# Side-chain preferences of a minibinder against a RusA family nuclease

## The starting interface

The starting design is a 77-residue minibinder that rests two of its helices against a RusA family crossover junction endodeoxyribonuclease from Arcobacteraceae, or possibly a single domain of that protein.

Target sequence: MKNLLILKTIPILLNKLYQPIIRNGRPSIIKNKKAKEFIQLVQMEAIRQKIKKIDGEVSFKCDVLIKDRKNYDIDSVIKLLFDSLNGIAYKDDKFIVELIVRKHTNAEFDGLNILIEEVDNEQNLH

Starting binder sequence: DELERLFEKEFKEGKYSGNKEILLELFSGAYEQFPGLPPKEILSIMEDAFNETEFSEDNPIEFFNKFLSALREKANQ

Co-folded model of the target and the binder:
């Protein structure tokens, strides 16, 4: 089974996706409004693009398209993508057994091309 | 085809004015994501979320959050 998800946006500034707060009298770090909006956008697009839940292990492949030459940390974007798709593309991101991320600069637009595929368990054994 | 006819009945009644394509795609996607829910129930949930939020094509996120939360809640009953 293959799931293709195409997003024509990425978070503008990753270092602004998390902010310190005081919660119940304790310091904490939470996802800011833009990070929450990105998660919600991914979930909406996944349902709109008919992403189906894969039972079992999956391969997660992502092409990150960056319109300008600005370089930012993509690991937080990838973490948000994993969180967004829990219970939609897979039960839990611990079932991701292969992760391939490629960054492309000077693209026509900012975007994410995401391919999630079911993996044969025999291949994972060598 | 039956899903589109059911959706268009609600659209003709003016409930989804100006947003038909994205709402139809979300309805169809929700039917596939929640196969245990009858289409009429999914559409009722969508209508409730649409009425509780100020949906727009430029900012559908509050609507979608209400819609998805209600779908998940109903699917777990």
């Amino acid at each position: 089974m293959k799931n293709l998800l195409i997003l024509k946006t990425i978070p503008i500034l990753l270092n602004k996706l998390y902010q310190p707060i005081i919660r119940n009298g304790r310091p904490s770090i939470i996802k800011n409004k833009k990070a929450k909006e990105f998660i919600q956008l991914v979930q909406m697009e996944a349902i709109r693009q008919k992403i189906k839940k894969i039972d079992g292990e999956v391969s997660f492949k992502c092409d990150v398209l960056i319109k300008d030459r600005k370089n930012y940390d993509i690991d937080s974007v990838i973490k948000l993508l994993f969180d967004s798709l829990n219970g939609i593309a897979y039960k839990d991101d611990k079932f991701i057994v292969e992760l391939i991320v490629r960054k492309h600069t000077n693209a026509e637009f900012d975007g994410l091309n995401i391919l999630i595929e079911e993996v044969d368990n025999e291949q994972n054994l060598h | 085809d039956e899903l589109e006819r059911l959706f268009e009945k609600e659209f003709k009644e003016g409930k989804y004015s100006g947003n038909k394509e994205i709402l139809l795609e979300l309805f169809s996607g929700a039917y596939e994501q929640f196969p245990g829910l009858p289409p009429k129930e999914i559409l009722s949930i969508m209508e409730d979320a649409f009425n509780e939020t100020e949906f727009s094509e430029d900012n559908p996120i509050e609507f979608f959050n209400k819609f998805l939360s209600a779908l998940r809640e109903k699917a777990n009953q």

Binder helix 4 lies along a target helix. Its P60, I61, F64, N65 and L68 cover target Q40, L41, Q43, M44 and I47, and N65 hydrogen-bonds to Q40. Binder helix 2 meets the end of that helix and nearby loops. Its E25 and L26 lie against target R48, S28 and E32 engage target K50, and Q33 hydrogen-bonds to the backbone of target I88.

All structures and binding outcomes described here come from computation, and none has been measured. Each mutant is built on, and compared with, the best design so far, called the baseline. Edits always refer to binder residues.

## Helix 2 and the near end of helix 4

The first mutant combines E25Q and E32G in helix 2, where the glutamates form salt bridges with target R48 and K50, respectively. The pair is predicted to weaken binding greatly, and the baseline stands. The mutant cannot be placed on the target with confidence. Losing both negative charges opposite a basic patch is a plausible cause, although glycine may also destabilize the helix, and the two edits cannot be separated.

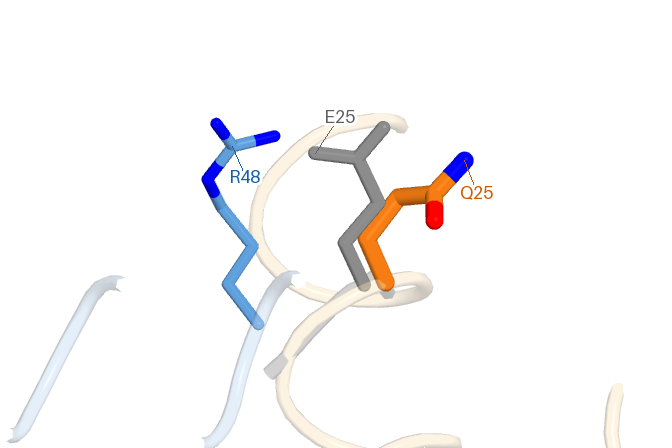
E25Q near target R48, with the mutant overlaid on the earlier pose, the old side chain in gray, the new one in orange and target residues in blue. In every panel, a dashed line is a polar contact in that particular model; the text counts only contacts that most of the models share.

P60K replaces a helix 4 proline that rests against target M44. Its predicted effect on binding is favorable, and it enters the baseline. The lysine keeps the M44 contact, while binder I22 now lies against target R48. The long hydrocarbon stem of lysine may suit the flexible methionine, or removing the rigid proline may let the binder settle differently.

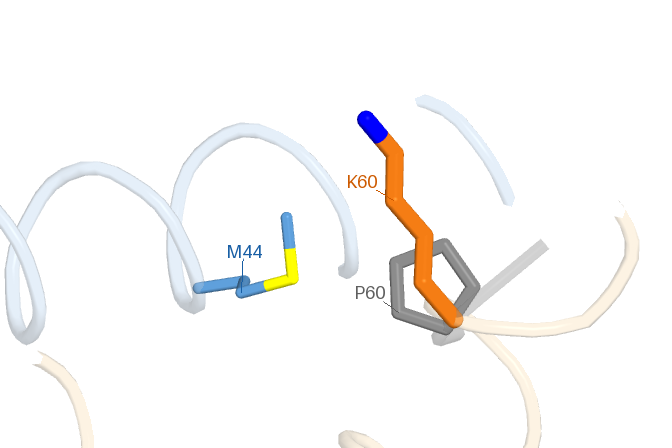
P60K beside target M44.

G29Q adds a side chain in helix 2, where the glycine only grazes target I47 and K50. Relative to the baseline, this mutant is predicted to be a far weaker binder, and it is set aside. No reliable binding arrangement emerges. The glycine probably lets helix 2 approach the target closely, leaving too little room for glutamine.

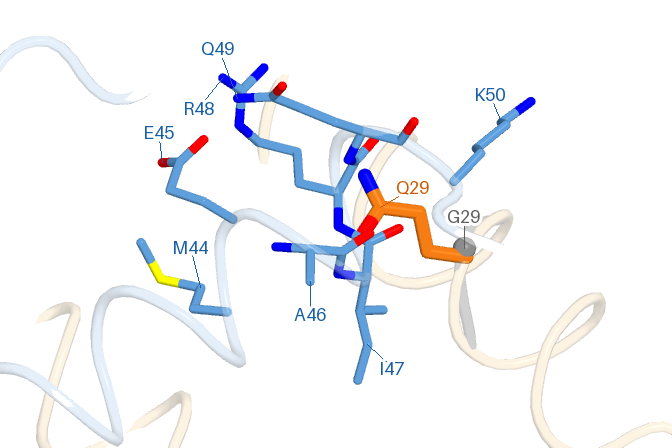
G29Q overlaid on the earlier pose, with target residues M44 through K50.

## The face of helix 4

F64M alters the middle of helix 4, where the phenylalanine ring lies against target Q43, M44 and I47. The edit is expected to weaken binding severely and is not kept. The model finds no dependable placement for the mutant. Methionine is hydrophobic, but its thin, flexible chain presumably cannot stand in for a broad, rigid ring.

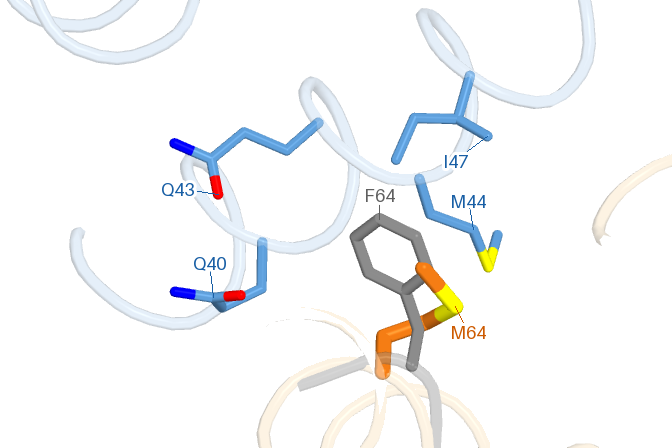
F64M with target Q40, Q43, M44 and I47.

F64L puts a branched aliphatic side chain in place of the same ring, opposite target Q43, M44 and I47. The computed effect on binding is strongly unfavorable, so F64 stays. The position of the binder again becomes uncertain. Leucine favors helices, which suggests that the difficulty lies in its shorter reach and different shape.

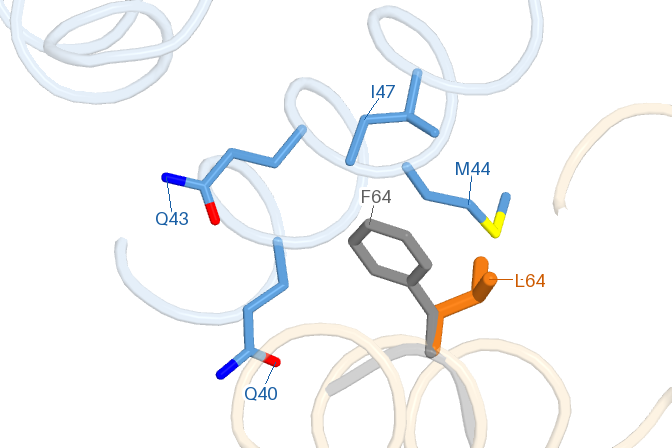
F64L overlaid on the earlier pose, with target Q40, Q43, M44 and I47.

I61L changes the helix 4 residue that sits against target Q40, L41 and M44. This mutant is modelled as a stronger binder than the baseline, and it takes over with both P60K and I61L. Leucine touches the same target residues, and binder Q33 gains a contact with target I47. Moving the branch point away from the backbone may ease the fit or favor the helix, though the local contacts do not reveal which.

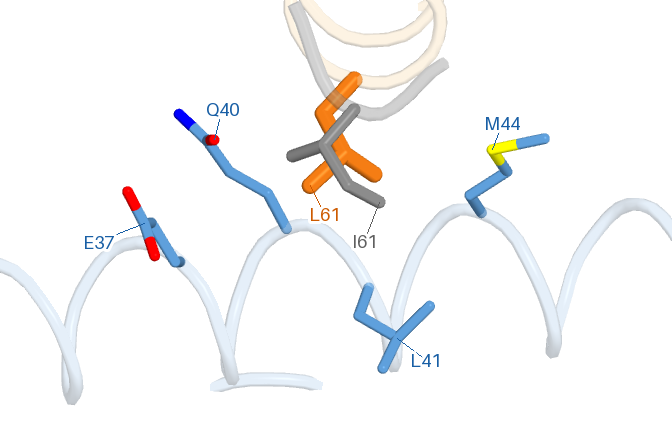
I61L with target E37, Q40, L41 and M44.

## The rim and center of the interface

S28Y enlarges a helix 2 serine that, in this baseline, only brushes target K50. The edit is predicted to leave binding essentially unchanged, and the serine is retained. The tyrosine does lie against K50. An added contact with a flexible, probably exposed lysine appears to be worth little.

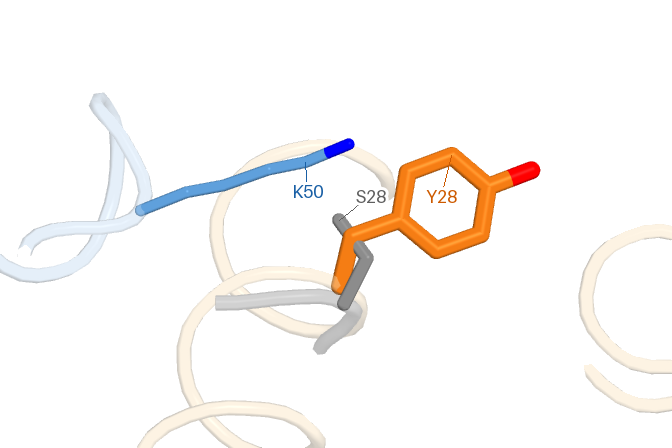
S28Y beside target K50.

F55V and R72V are made together. Binder F55 reaches from a loop to target M44, while R72 in helix 4 lightly touches target Q43, N86, G87 and I88. Their joint effect on modelled binding is unfavorable, and neither is kept. Neither valine holds a steady contact with the target, and binder E32 switches its salt bridge from target K52 to K50. The shorter side chains probably leave the rim less well covered, but either edit could be responsible.

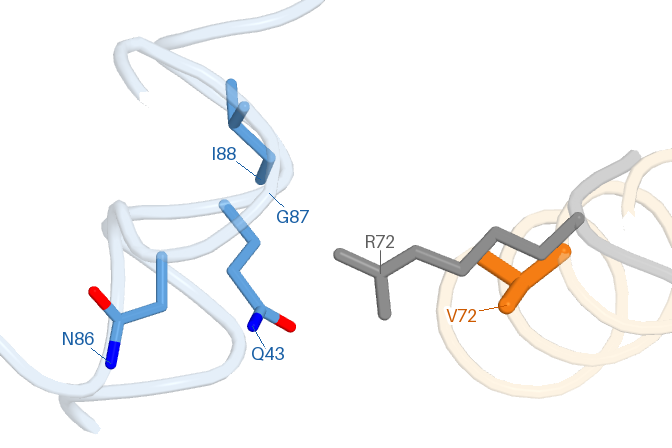
R72V with target Q43, N86, G87 and I88.

F64I returns to the ring that covers target Q43, M44 and I47. Compared with the baseline, the mutant is expected to be a much weaker binder, and it is discarded. Its placement on the target is unresolved. Like methionine and leucine, isoleucine supplies hydrophobicity without a flat aromatic surface, so size and shape seem to matter here.

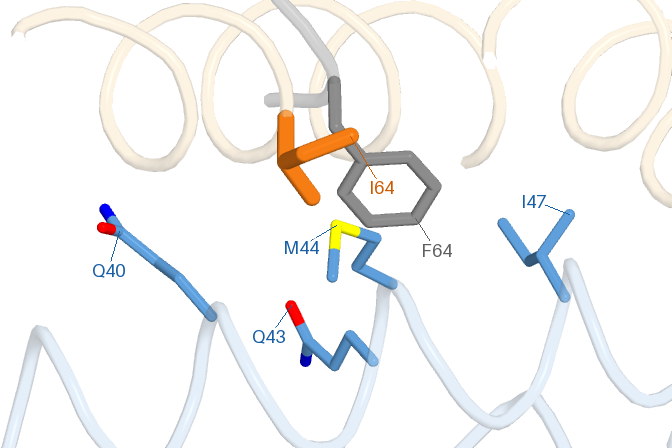
F64I with target Q40, Q43, M44 and I47.

## The ends of helix 2 and the body of helix 4

I22V and Q33K both alter helix 2. I22 makes glancing contact with target M44 and R48, while Q33 lies against target I47 and I88 and hydrogen-bonds to the backbone of G87 and I88. Together the edits are predicted to weaken binding sharply, and the baseline is unchanged. V22 grazes only R48. K33 keeps the bond to I88 but loses the G87 bond and the close fit against both isoleucines, while binder E32 gains a salt bridge with target K50. The losses at position 33 are the likelier cause, although a share for I22V cannot be excluded.

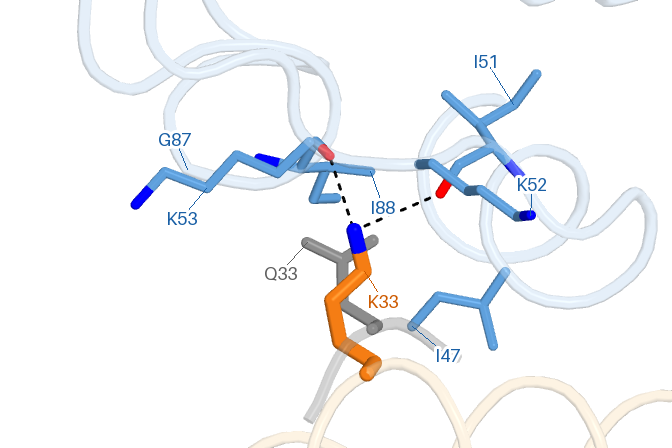
Q33K with target I47, I51, K52, K53, G87 and I88.

F64R introduces a charge where the phenylalanine meets target Q43, M44 and I47. Its expected effect on binding is highly unfavorable, and it is not adopted. The calculation yields no trustworthy complex. Arginine has length and a planar tip, but it lacks the nonpolar ring, and burying its charge against methionine and isoleucine would probably be costly.

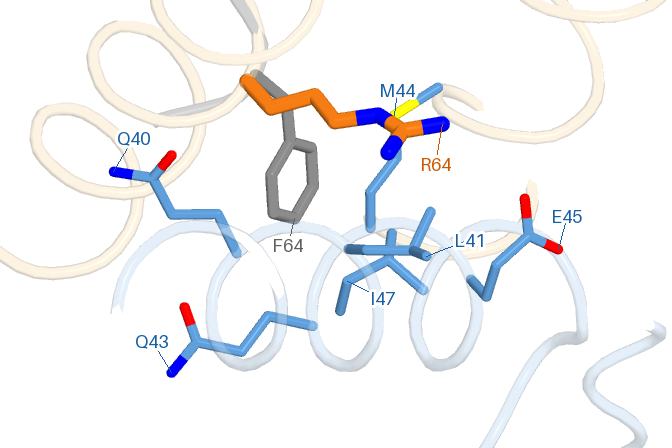
F64R overlaid on the earlier pose, with target Q40, L41, Q43, M44, E45 and I47.

The next mutant pairs I22L with E73K. Binder I22 skims target M44 and R48, and E73 in helix 4 has no stable contact with the target. This mutant is predicted to bind more strongly than the baseline, and both edits are carried forward. L22 only grazes R48, K73 makes no lasting contact, and binder E32 gains a salt bridge with target K50. That bridge has also appeared in less favored mutants, so the contacts do not explain the gain, and neither edit can be credited alone.

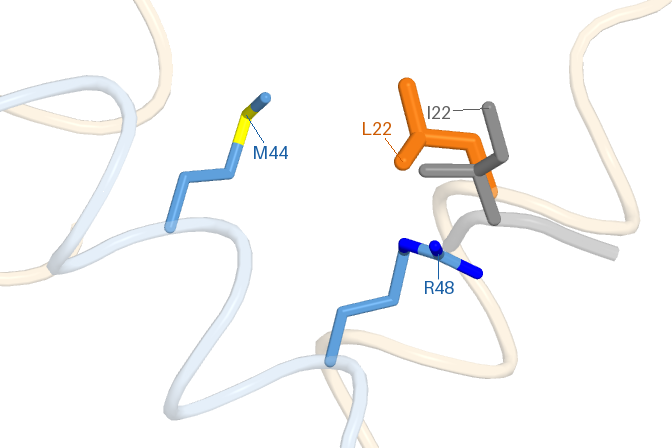
I22L with target M44 and R48.

## Helix 2 against the target loops

Q33E exchanges an amide for a carboxylate at the residue that contacts target I47 and I88 and bonds to the backbone of G87 and I88. It is predicted to weaken binding drastically, so the glutamine remains. The mutant has no well-defined position on the target. Glutamate is nearly the same shape, but its side chain cannot donate a hydrogen bond to a backbone carbonyl, and its charge may be poorly tolerated between the isoleucines.

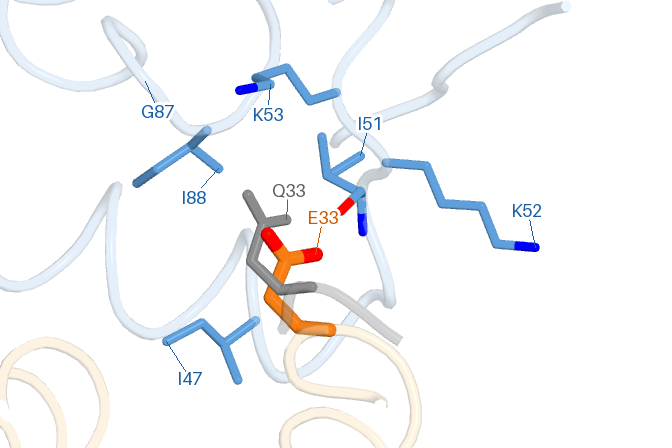
Q33E with target I47, I51, K52, K53, G87 and I88.

S28E replaces a serine that now hydrogen-bonds to target K50. The computed effect on binding is negligible, and the baseline keeps S28. The new glutamate forms a salt bridge with K50, but binder E32 loses its own bridge to that lysine. One partner seems simply to replace another, and as with tyrosine, a different contact at this position brings no net benefit.

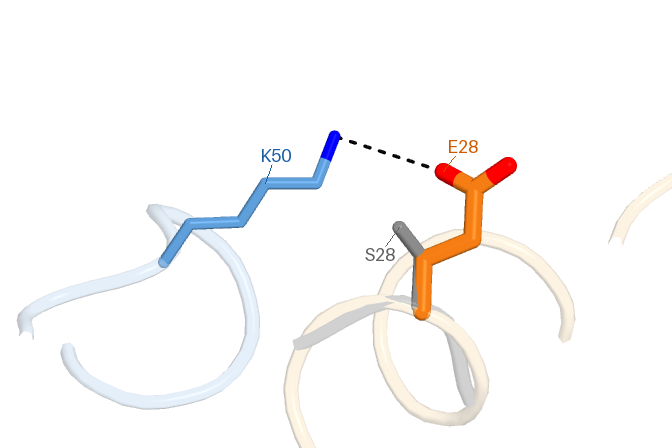
S28E beside target K50.

Q33Y is combined with S56T. The glutamine fits against target I47 and I88 and bonds to the G87 and I88 backbone, whereas S56, in a binder loop, makes no persistent target contact. Against the baseline, this mutant is predicted to be the weaker binder, and it is dropped. Y33 preserves those interactions and also reaches target K53, while T56 remains unengaged. However, binder L68 loses contact with target Q43. The larger ring may shift the binder slightly, though S56T could also contribute.

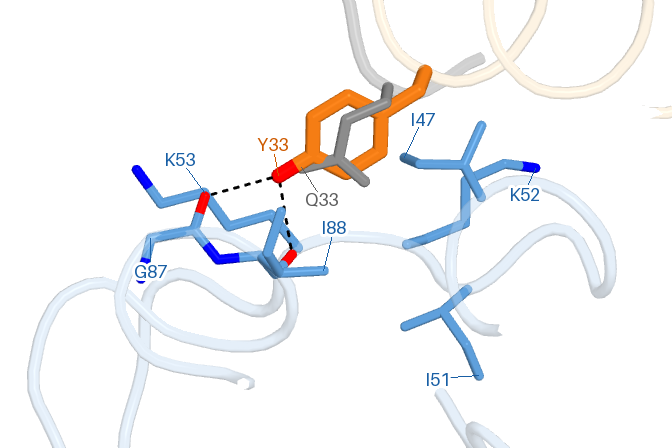
Q33Y with target I47, I51, K52, K53, G87 and I88.

E8L accompanies Q33R. Binder E8, in helix 1, has no regular contact with the target, while Q33 again engages target I47, G87 and I88. The pair is expected to weaken binding and is not retained. L8 finds no partner on the target. R33 keeps the isoleucine contacts and backbone hydrogen bonds, but binder L68 again parts from target Q43. This repeated loss suggests that a bulkier residue at 33 disturbs the seating of helix 4, although the effect of E8L is not isolated.

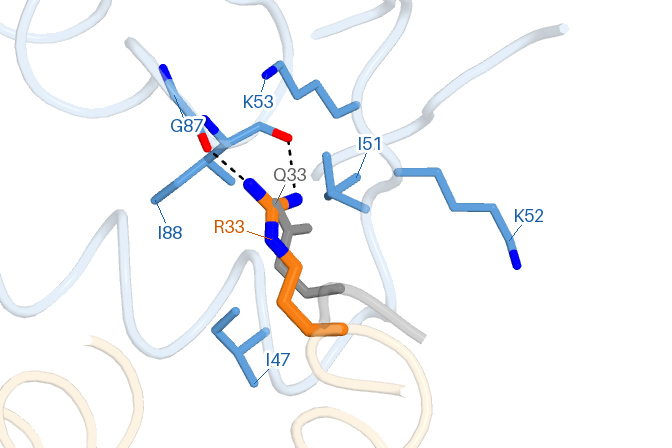
Q33R with target I47, I51, K52, K53, G87 and I88.

## The resulting design and the preferences of the target

The best design carries I22L, P60K, I61L and E73K. It is predicted to bind far better than the starting design, and its interface is modelled with confidence.

Final binder sequence: DELERLFEKEFKEGKYSGNKELLLELFSGAYEQFPGLPPKEILSIMEDAFNETEFSEDNKLEFFNKFLSALRKKANQ

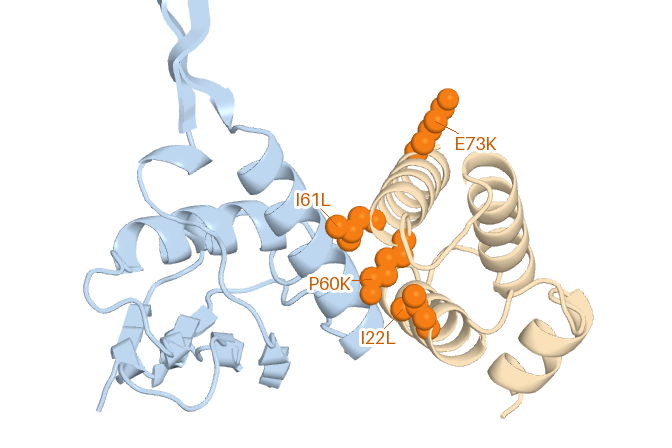
The whole final complex, with the target in pale blue, the binder in pale orange and the side chains that differ from the start as orange spheres.

The predictions favor a binder that covers the target helix around M44 and I47 with closely fitted nonpolar surface. Binder position 64 calls for phenylalanine over methionine, leucine, isoleucine or arginine, with other aromatics untested. Leucine is preferred to isoleucine at 61, and lysine to proline at 60. Binder L26, N65 and L68 complete this surface but have not been varied.

In helix 2, the predictions favor glycine at 29 and glutamine at 33, whose compact, neutral amide appears well matched to the backbone of target G87 and I88. They also favor keeping the acidic pair E25 and E32 opposite target R48, K50 and K52. Position 28 accepts serine, tyrosine or glutamate about equally, and L22 and K73 are supported only as a pair.

The changes to avoid, on this computed evidence, are removing the ring at 64, crowding position 29, placing charge or bulk at 33, stripping both acidic residues, and shortening F55 and R72 together.